# Mutating a minibinder against a ribonuclease P protein

The target is the ribonuclease P protein component from Flavobacteriaceae.

Target sequence: MNKLKGKENIASLFESGKRLSEYPLRLYYKKADELAFGVSVGKRRFPLAVDRNKIKRLLRVGVKKHLSKPLENYECHHFHIMVMFIGNATPKMSELDVVFKTLAIELKKLLI

Starting binder sequence: QSKYDIEAEREFNGILYSLLRDKKTGKYVIEEDENGKKTQFSVAEDKDDAWIIMFEYLVEKGWEKYLEQQ

A model of the two together, with the target as the first chain:
């Protein structure tokens, strides 16, 4: 799984990227020359780093399982993607799996 | 001369938000400047994480709503 890197790529994604929302996730995406992923968790809702790091780990598992692995074979349809957690409580992985599956369906529509 | 390199600046709703990198430590700081009243907090040592955290913070402060109004 390629990690989203570079200040211009990150800024561009938040400023002009398209959005998909499926609570408790918000996904920012923009067409790019590579498939790369980032994850984020707001410090305001989760002031403790241990909680943010736990949520980030769960997001990375979901991204790898539901987004990165299924999309890696579509080389002609590359995206920069940021997955932001916007929920108010630490999620369960089972909850995230359902939400990621919905987001993956929406992203696949963009490939066709 | 200056303690920080300025990595990014974004201004909206009367506050200037800056992402700063301490030249000596390499640590990243977000600064809010509201009419000269400055508040800072540390966010990361990694550059890409710092840029992500900057935009996470701007979004929490209303950045998306501001962009929609422009």
């Amino acid at each position: 799984m390629n990690k989203l890197k570079g200040k211009e790529n990150i800024a561009s994604l938040f400023e002009s990227g398209k959005r998909l929302s499926e609570y408790p996730l918000r996904l920012y995406y923009k067409k790019a020359d590579e498939l790369a992923f980032g994850v984020s968790v707001g410090k305001r809702r989760f002031p403790l780093a241990v909680d943010r790091n736990k949520i980030k780990r769960l997001l990375r598992v979901g991204v790898k399982k539901h987004l990165s692995k299924p999309l890696e074979n579509y080389e002609c349809h590359h995206f920069h993607i940021m997955v932001m957690f916007i929920g108010n409580a630490t999620p369960k992985m089972s909850e995230l799996d359902v939400v990621f599956k919905t987001l993956a369906i929406e992203l696949k529509k963009l490939l066709i | 001369q200056s303690k920080y390199d300025i990595e990014a600046e974004r201004e909206f709703n009367g506050i200037l938000y800056s992402l700063l990198r301490d030249k000596k430590t390499g640590k990243y700081v977000i600064e809010e400047d509201e009419n000269g009243k400055k508040t800072q907090f540390s966010v990361a040592e990694d550059k890409d994480d710092a840029w992500i955290i900057m935009f996470e913070y701007l979004v929490e402060k209303g950045w998306e709503k501001y962009l929609e109004q422009q």

All structures and binding effects here are computed rather than measured.

## I52L/E60S

Q: How does I52L/E60S affect binding?

A: Very unfavorably: predicted binding suffers badly. In the starting design, our template, I52 rests against target I10 and M82, while E60 touches target R44 and hydrogen-bonds to it through the backbone. The mutant has no reliable modelled position, and neither mutation can be blamed alone.

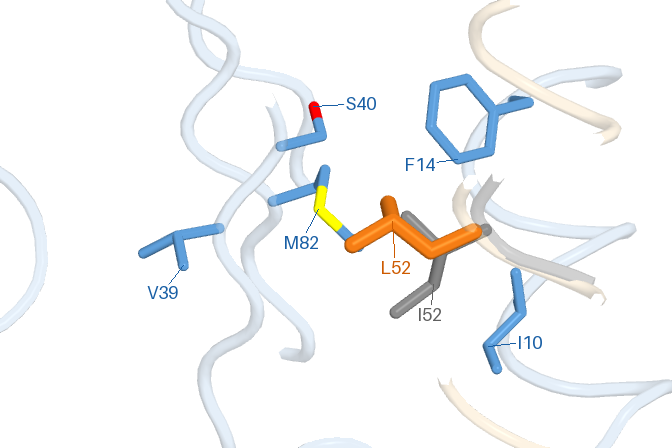
I52L overlaid on the template's pose, with the old side chain gray, the new one orange, and target I10, F14 and M82 blue. In every panel, a dashed line is a polar contact in that particular model; the text goes by what most predictions agree on, which may be fewer bonds.

## F55W

Q: Does the F55W mutant hold onto the target as well as the template?

A: No, it is predicted to hold on less well. F55, in the binder's first helix, lies against target A11, F14 and E15. Tryptophan may be too bulky here, though its placement is uncertain.

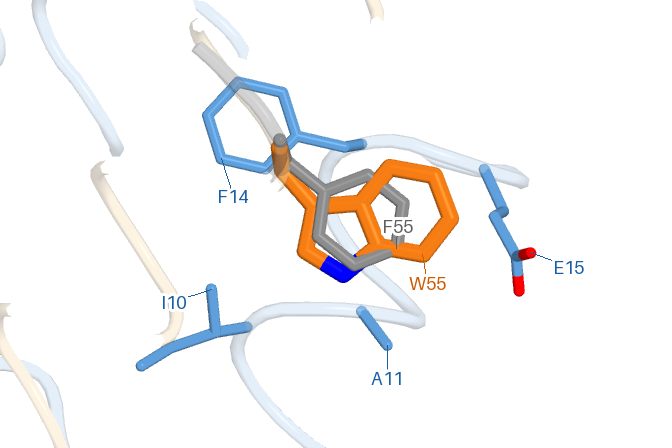
F55W beside target A11, F14 and E15.

## S42P/F55Y/E64D

Q: What's the binding verdict on S42P/F55Y/E64D?

A: Unfavorable: weaker predicted binding. Besides F55, this changes binder S42, a strand residue grazing target K43, and binder E64, which forms salt bridges with target R19 and R26 and hydrogen-bonds to Y28. Proline could disturb the strand, or aspartate could fall short, but no dependable structure settles it.

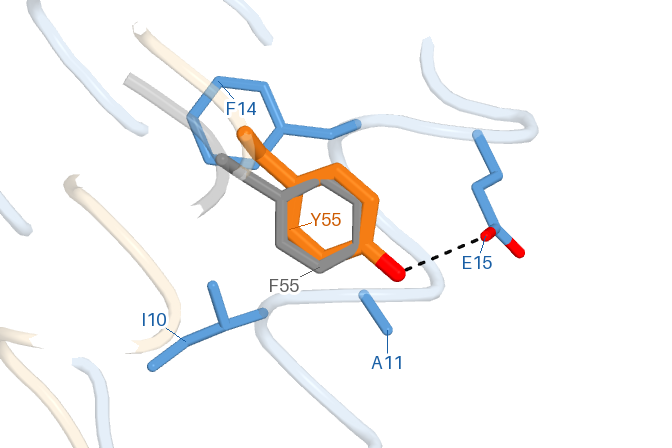
F55Y beside target A11, F14 and E15.

## V59I

Q: What does V59I do to binding?

A: Predicted binding improves. In the first helix, V59 only brushes target F14, Y28 and M84. Isoleucine settles against F14, and its extra carbon probably fills spare room. Elsewhere, binder W51 and E56 lose contact with target I10 and M84 respectively, and binder K61 no longer sits near the like-charged target R44. This mutant becomes the template.

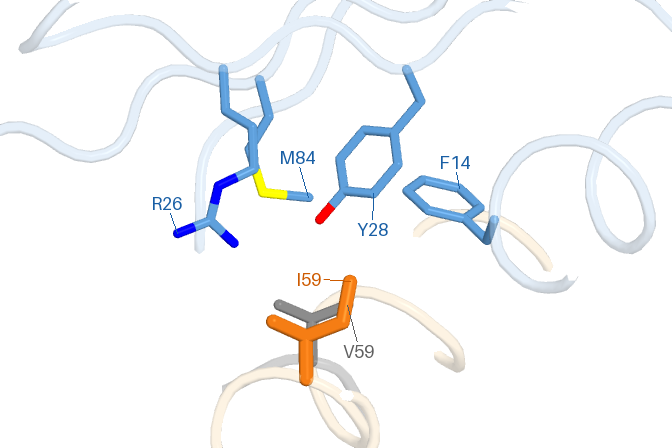
V59I among target F14, Y28 and M84.

## E7D/F55W/E64D

Q: Does E7D/F55W/E64D keep the template's grip?

A: No, its predicted grip is far weaker. Binder position 7 still skims target K7, and W55 keeps phenylalanine's neighbors. The shorter D64 retains the salt bridge to target R26 but loses R19 and Y28, while binder D48 slips off target I10. These losses plausibly contribute, though no mutation is isolated.

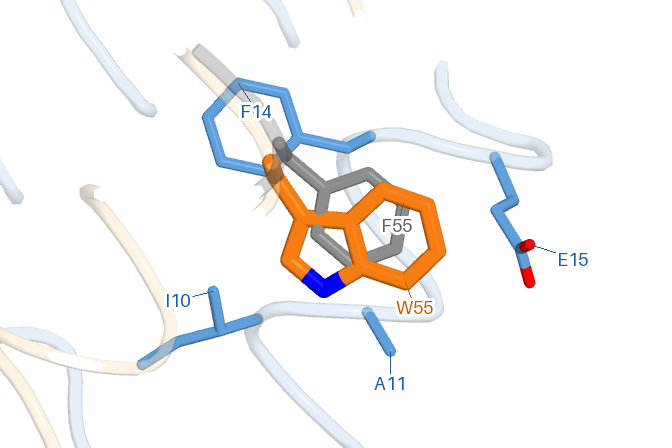
F55W with target I10, A11, F14 and E15.

## R10H/D48E

Q: What's the verdict on R10H/D48E?

A: Unfavorable: much weaker predicted binding. The template's R10 pairs with target E15, and its D48 nestles against target K5 and I10, hydrogen-bonding to the G6 backbone. The mutant cannot be placed reliably. Mostly neutral histidine may forfeit the salt bridge, and glutamate may overshoot the backbone.

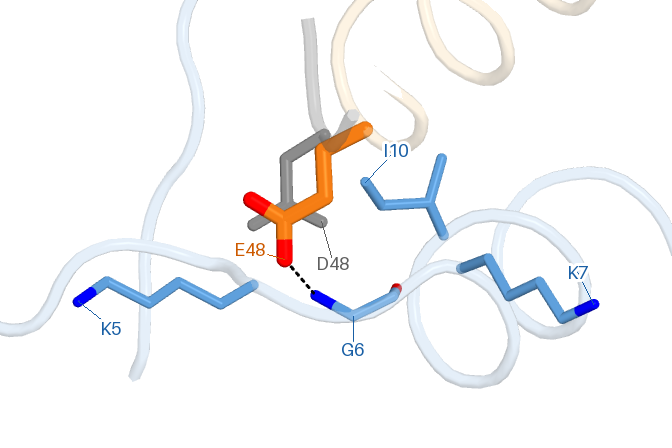
D48E near target K5, G6 and I10.

## D48N

Q: How does binding respond to D48N?

A: It is predicted to suffer. Asparagine keeps the contacts with target K5, G6 and I10, and binder W51 even regains I10, so contacts don't explain the drop. Aspartate's negative charge may matter beside this lysine-rich stretch.

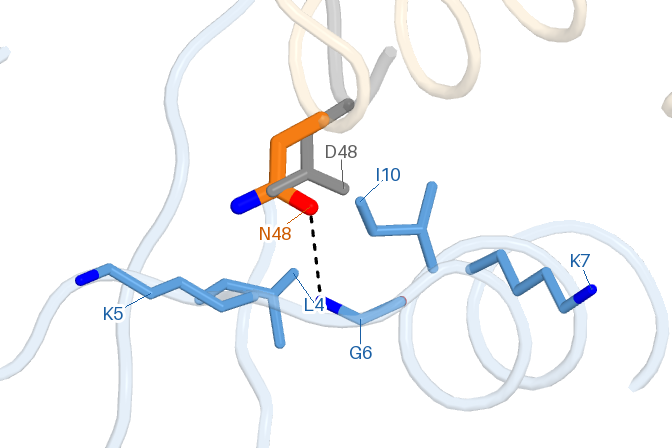
D48N near target K5, G6, K7 and I10.

## I52T

Q: Does the I52T mutant hold on as well as before?

A: No, its modelled hold is weaker. The template's I52 touches target I10, F14 and M82, whereas threonine misses I10. Although binder E56 regains target M84, a smaller, more polar residue seems a poorer cover for this greasy patch.

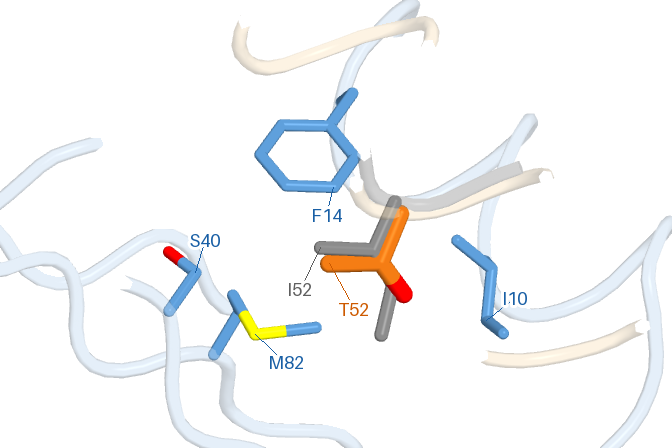
I52T facing target I10, F14 and M82.

## D48Q

Q: What's the binding verdict on D48Q?

A: Unfavorable: far weaker predicted binding, with no trustworthy bound structure. Glutamine is neutral like asparagine but longer, so it may lose both D48's charge and its fit against the target's G6 backbone.

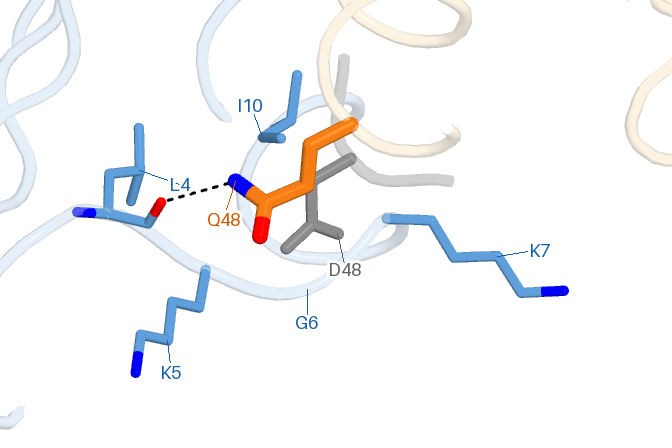
D48Q near target K5, G6 and I10.

## I52S

Q: What effect does I52S have?

A: Predicted binding suffers severely, and the binder's placement becomes uncertain. Serine offers target I10, F14 and M82 even less nonpolar surface than threonine, which may explain the larger drop.

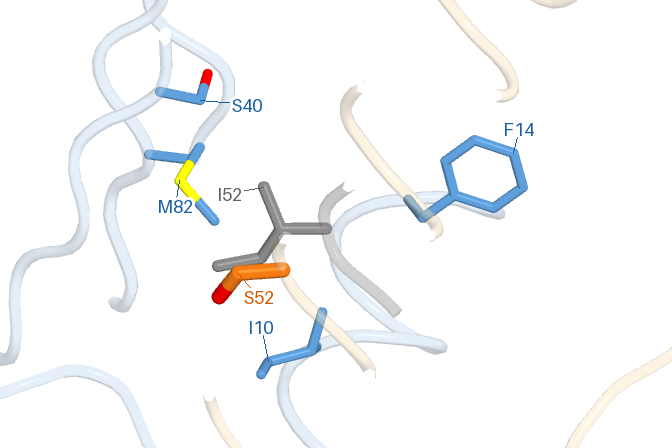
I52S facing target I10, F14 and M82.

## F55D

Q: Does F55D preserve the binder's hold?

A: No, it is expected to hold on far less well. No convincing complex emerges, but aspartate removes the ring lying against target A11 and F14 and would probably repel target E15.

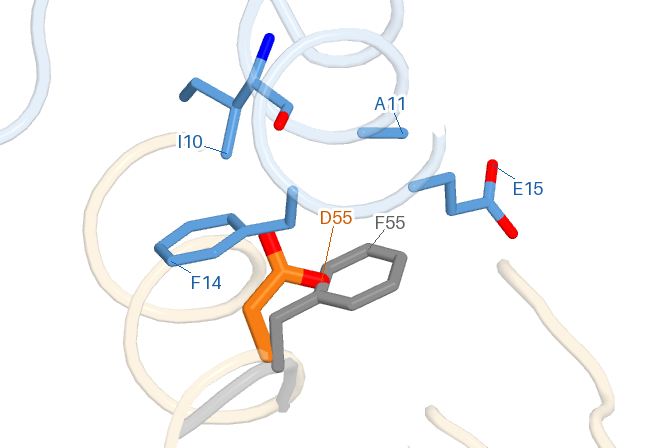
F55D overlaid on the template's pose, beside target A11, F14 and E15.

## K47E

Q: What's the verdict on K47E?

A: Favorable: stronger predicted binding. K47, in the binder's first helix, puts a positive charge near target K7. Glutamate instead touches that lysine and forms a salt bridge, and binder E7 gains one with it too. Repulsion apparently turns into attraction, and this mutant becomes the template.

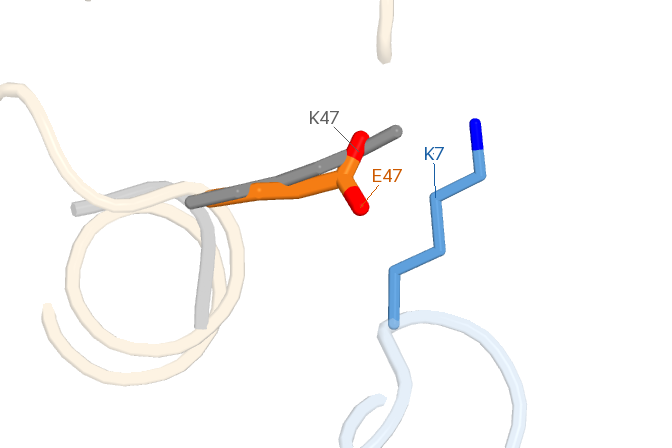
K47E next to target K7.

## I52Y/E60K

Q: How does I52Y/E60K change binding?

A: Predicted binding suffers greatly, leaving no credible arrangement to inspect. The template's I52 meets target I10 and M82, and its E60 now forms a salt bridge with target R44. Tyrosine might crowd the first site, and lysine might repel the second.

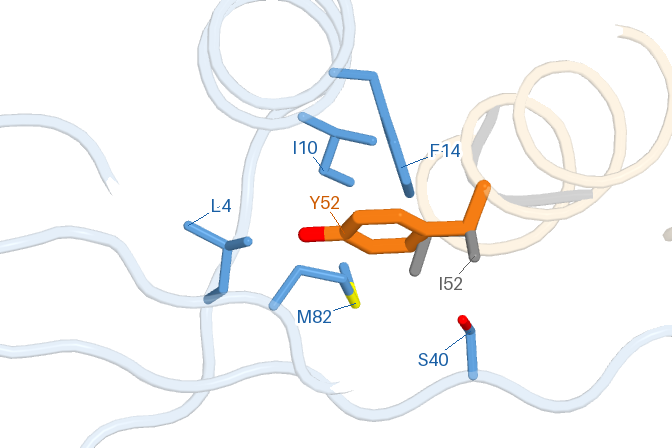
I52Y overlaid on the template's pose, facing target I10, F14 and M82.

## E64W

Q: Does the E64W mutant hold on as well as the template?

A: No, its computed hold is much weaker. From the second helix, tryptophan touches target F14, G17, R19 and Y28 and hydrogen-bonds to the F14 backbone, while binder I59 gains Y28. That apparently cannot replace glutamate's salt bridges to target R19 and R26 and its hydrogen bond to Y28.

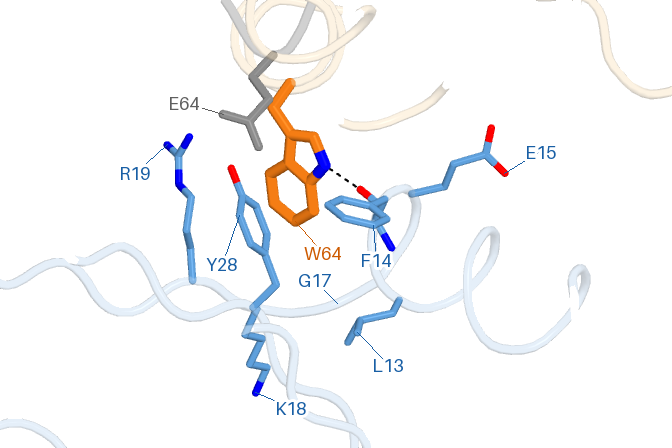
E64W among target F14, G17, R19 and Y28.

## F55Y/E60Y

Q: What's the binding verdict on F55Y/E60Y?

A: Favorable: stronger predicted binding. Binder Y55 keeps the ring's contacts and adds a hydrogen bond to target E15. Binder Y60 stays against target R44, trading the salt bridge for a hydrogen bond. Either could drive the gain, and both join the template. F55Y's earlier setback may therefore reflect its companion mutations or the older template.

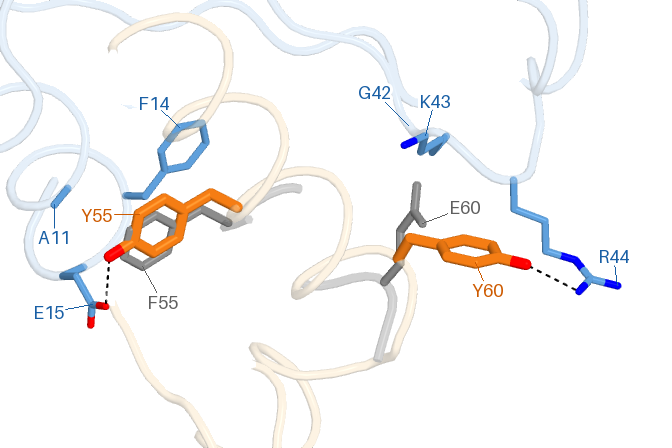
F55Y/E60Y with target A11, F14, E15 and R44.

## A8K/I15V/E45K

Q: What does A8K/I15V/E45K do to binding?

A: Predicted binding improves. Binder A8, on the first strand, has no lasting target contact, but lysine reaches target E15 to form a salt bridge. Binder positions 15 and 45 make no stable contact before or after, and Y60 loses its hydrogen bond to target R44. The new bridge is a plausible cause, though untested alone. All three mutations are kept.

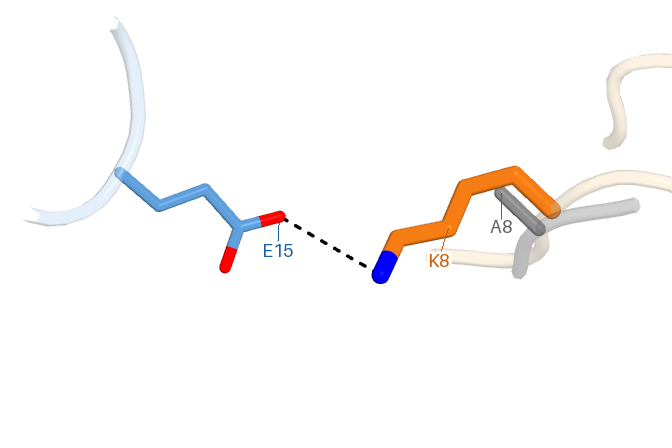
A8K next to target E15.

## What this target wants

The best design carries A8K/I15V/E45K/K47E/F55Y/V59I/E60Y. It has a confidently modelled interface and is predicted to bind far better than the starting design.

Final sequence: QSKYDIEKEREFNGVLYSLLRDKKTGKYVIEEDENGKKTQFSVAKDEDDAWIIMYEYLIYKGWEKYLEQQ

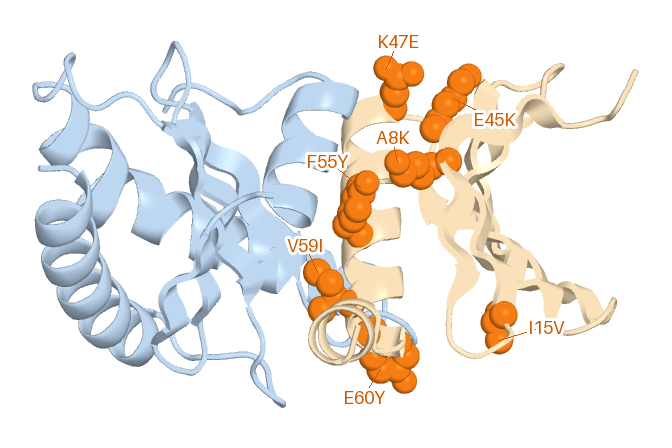
The final complex, with the target pale blue, the binder pale orange, and side chains that differ from the start as orange spheres.

The predictions favor a first helix that fits snugly over target I10, A11, F14 and M82, with isoleucines at binder positions 52 and 59 and phenylalanine or tyrosine at 55. Binder D48 anchors this helix to the target's G6 backbone, where a short, negative side chain seems best. Binder W51, E56 and W63 also make contact, but their alternatives are untested.

Around this core, the predictions favor complementary charges: binder E64 facing target R19 and R26, binder K8 and R10 facing target E15, and acidic residues near target K7. K47E helps when introduced, although binder E7 supplies the salt bridge to K7 in the final model.

They disfavor small polar residues at 52, tryptophan or aspartate at 55, neutral amides at 48, and trading E64's salt bridges for bulk. Leucine or tyrosine at 52, glutamate at 48 and aspartate at 64 also look risky, but appear only alongside other mutations.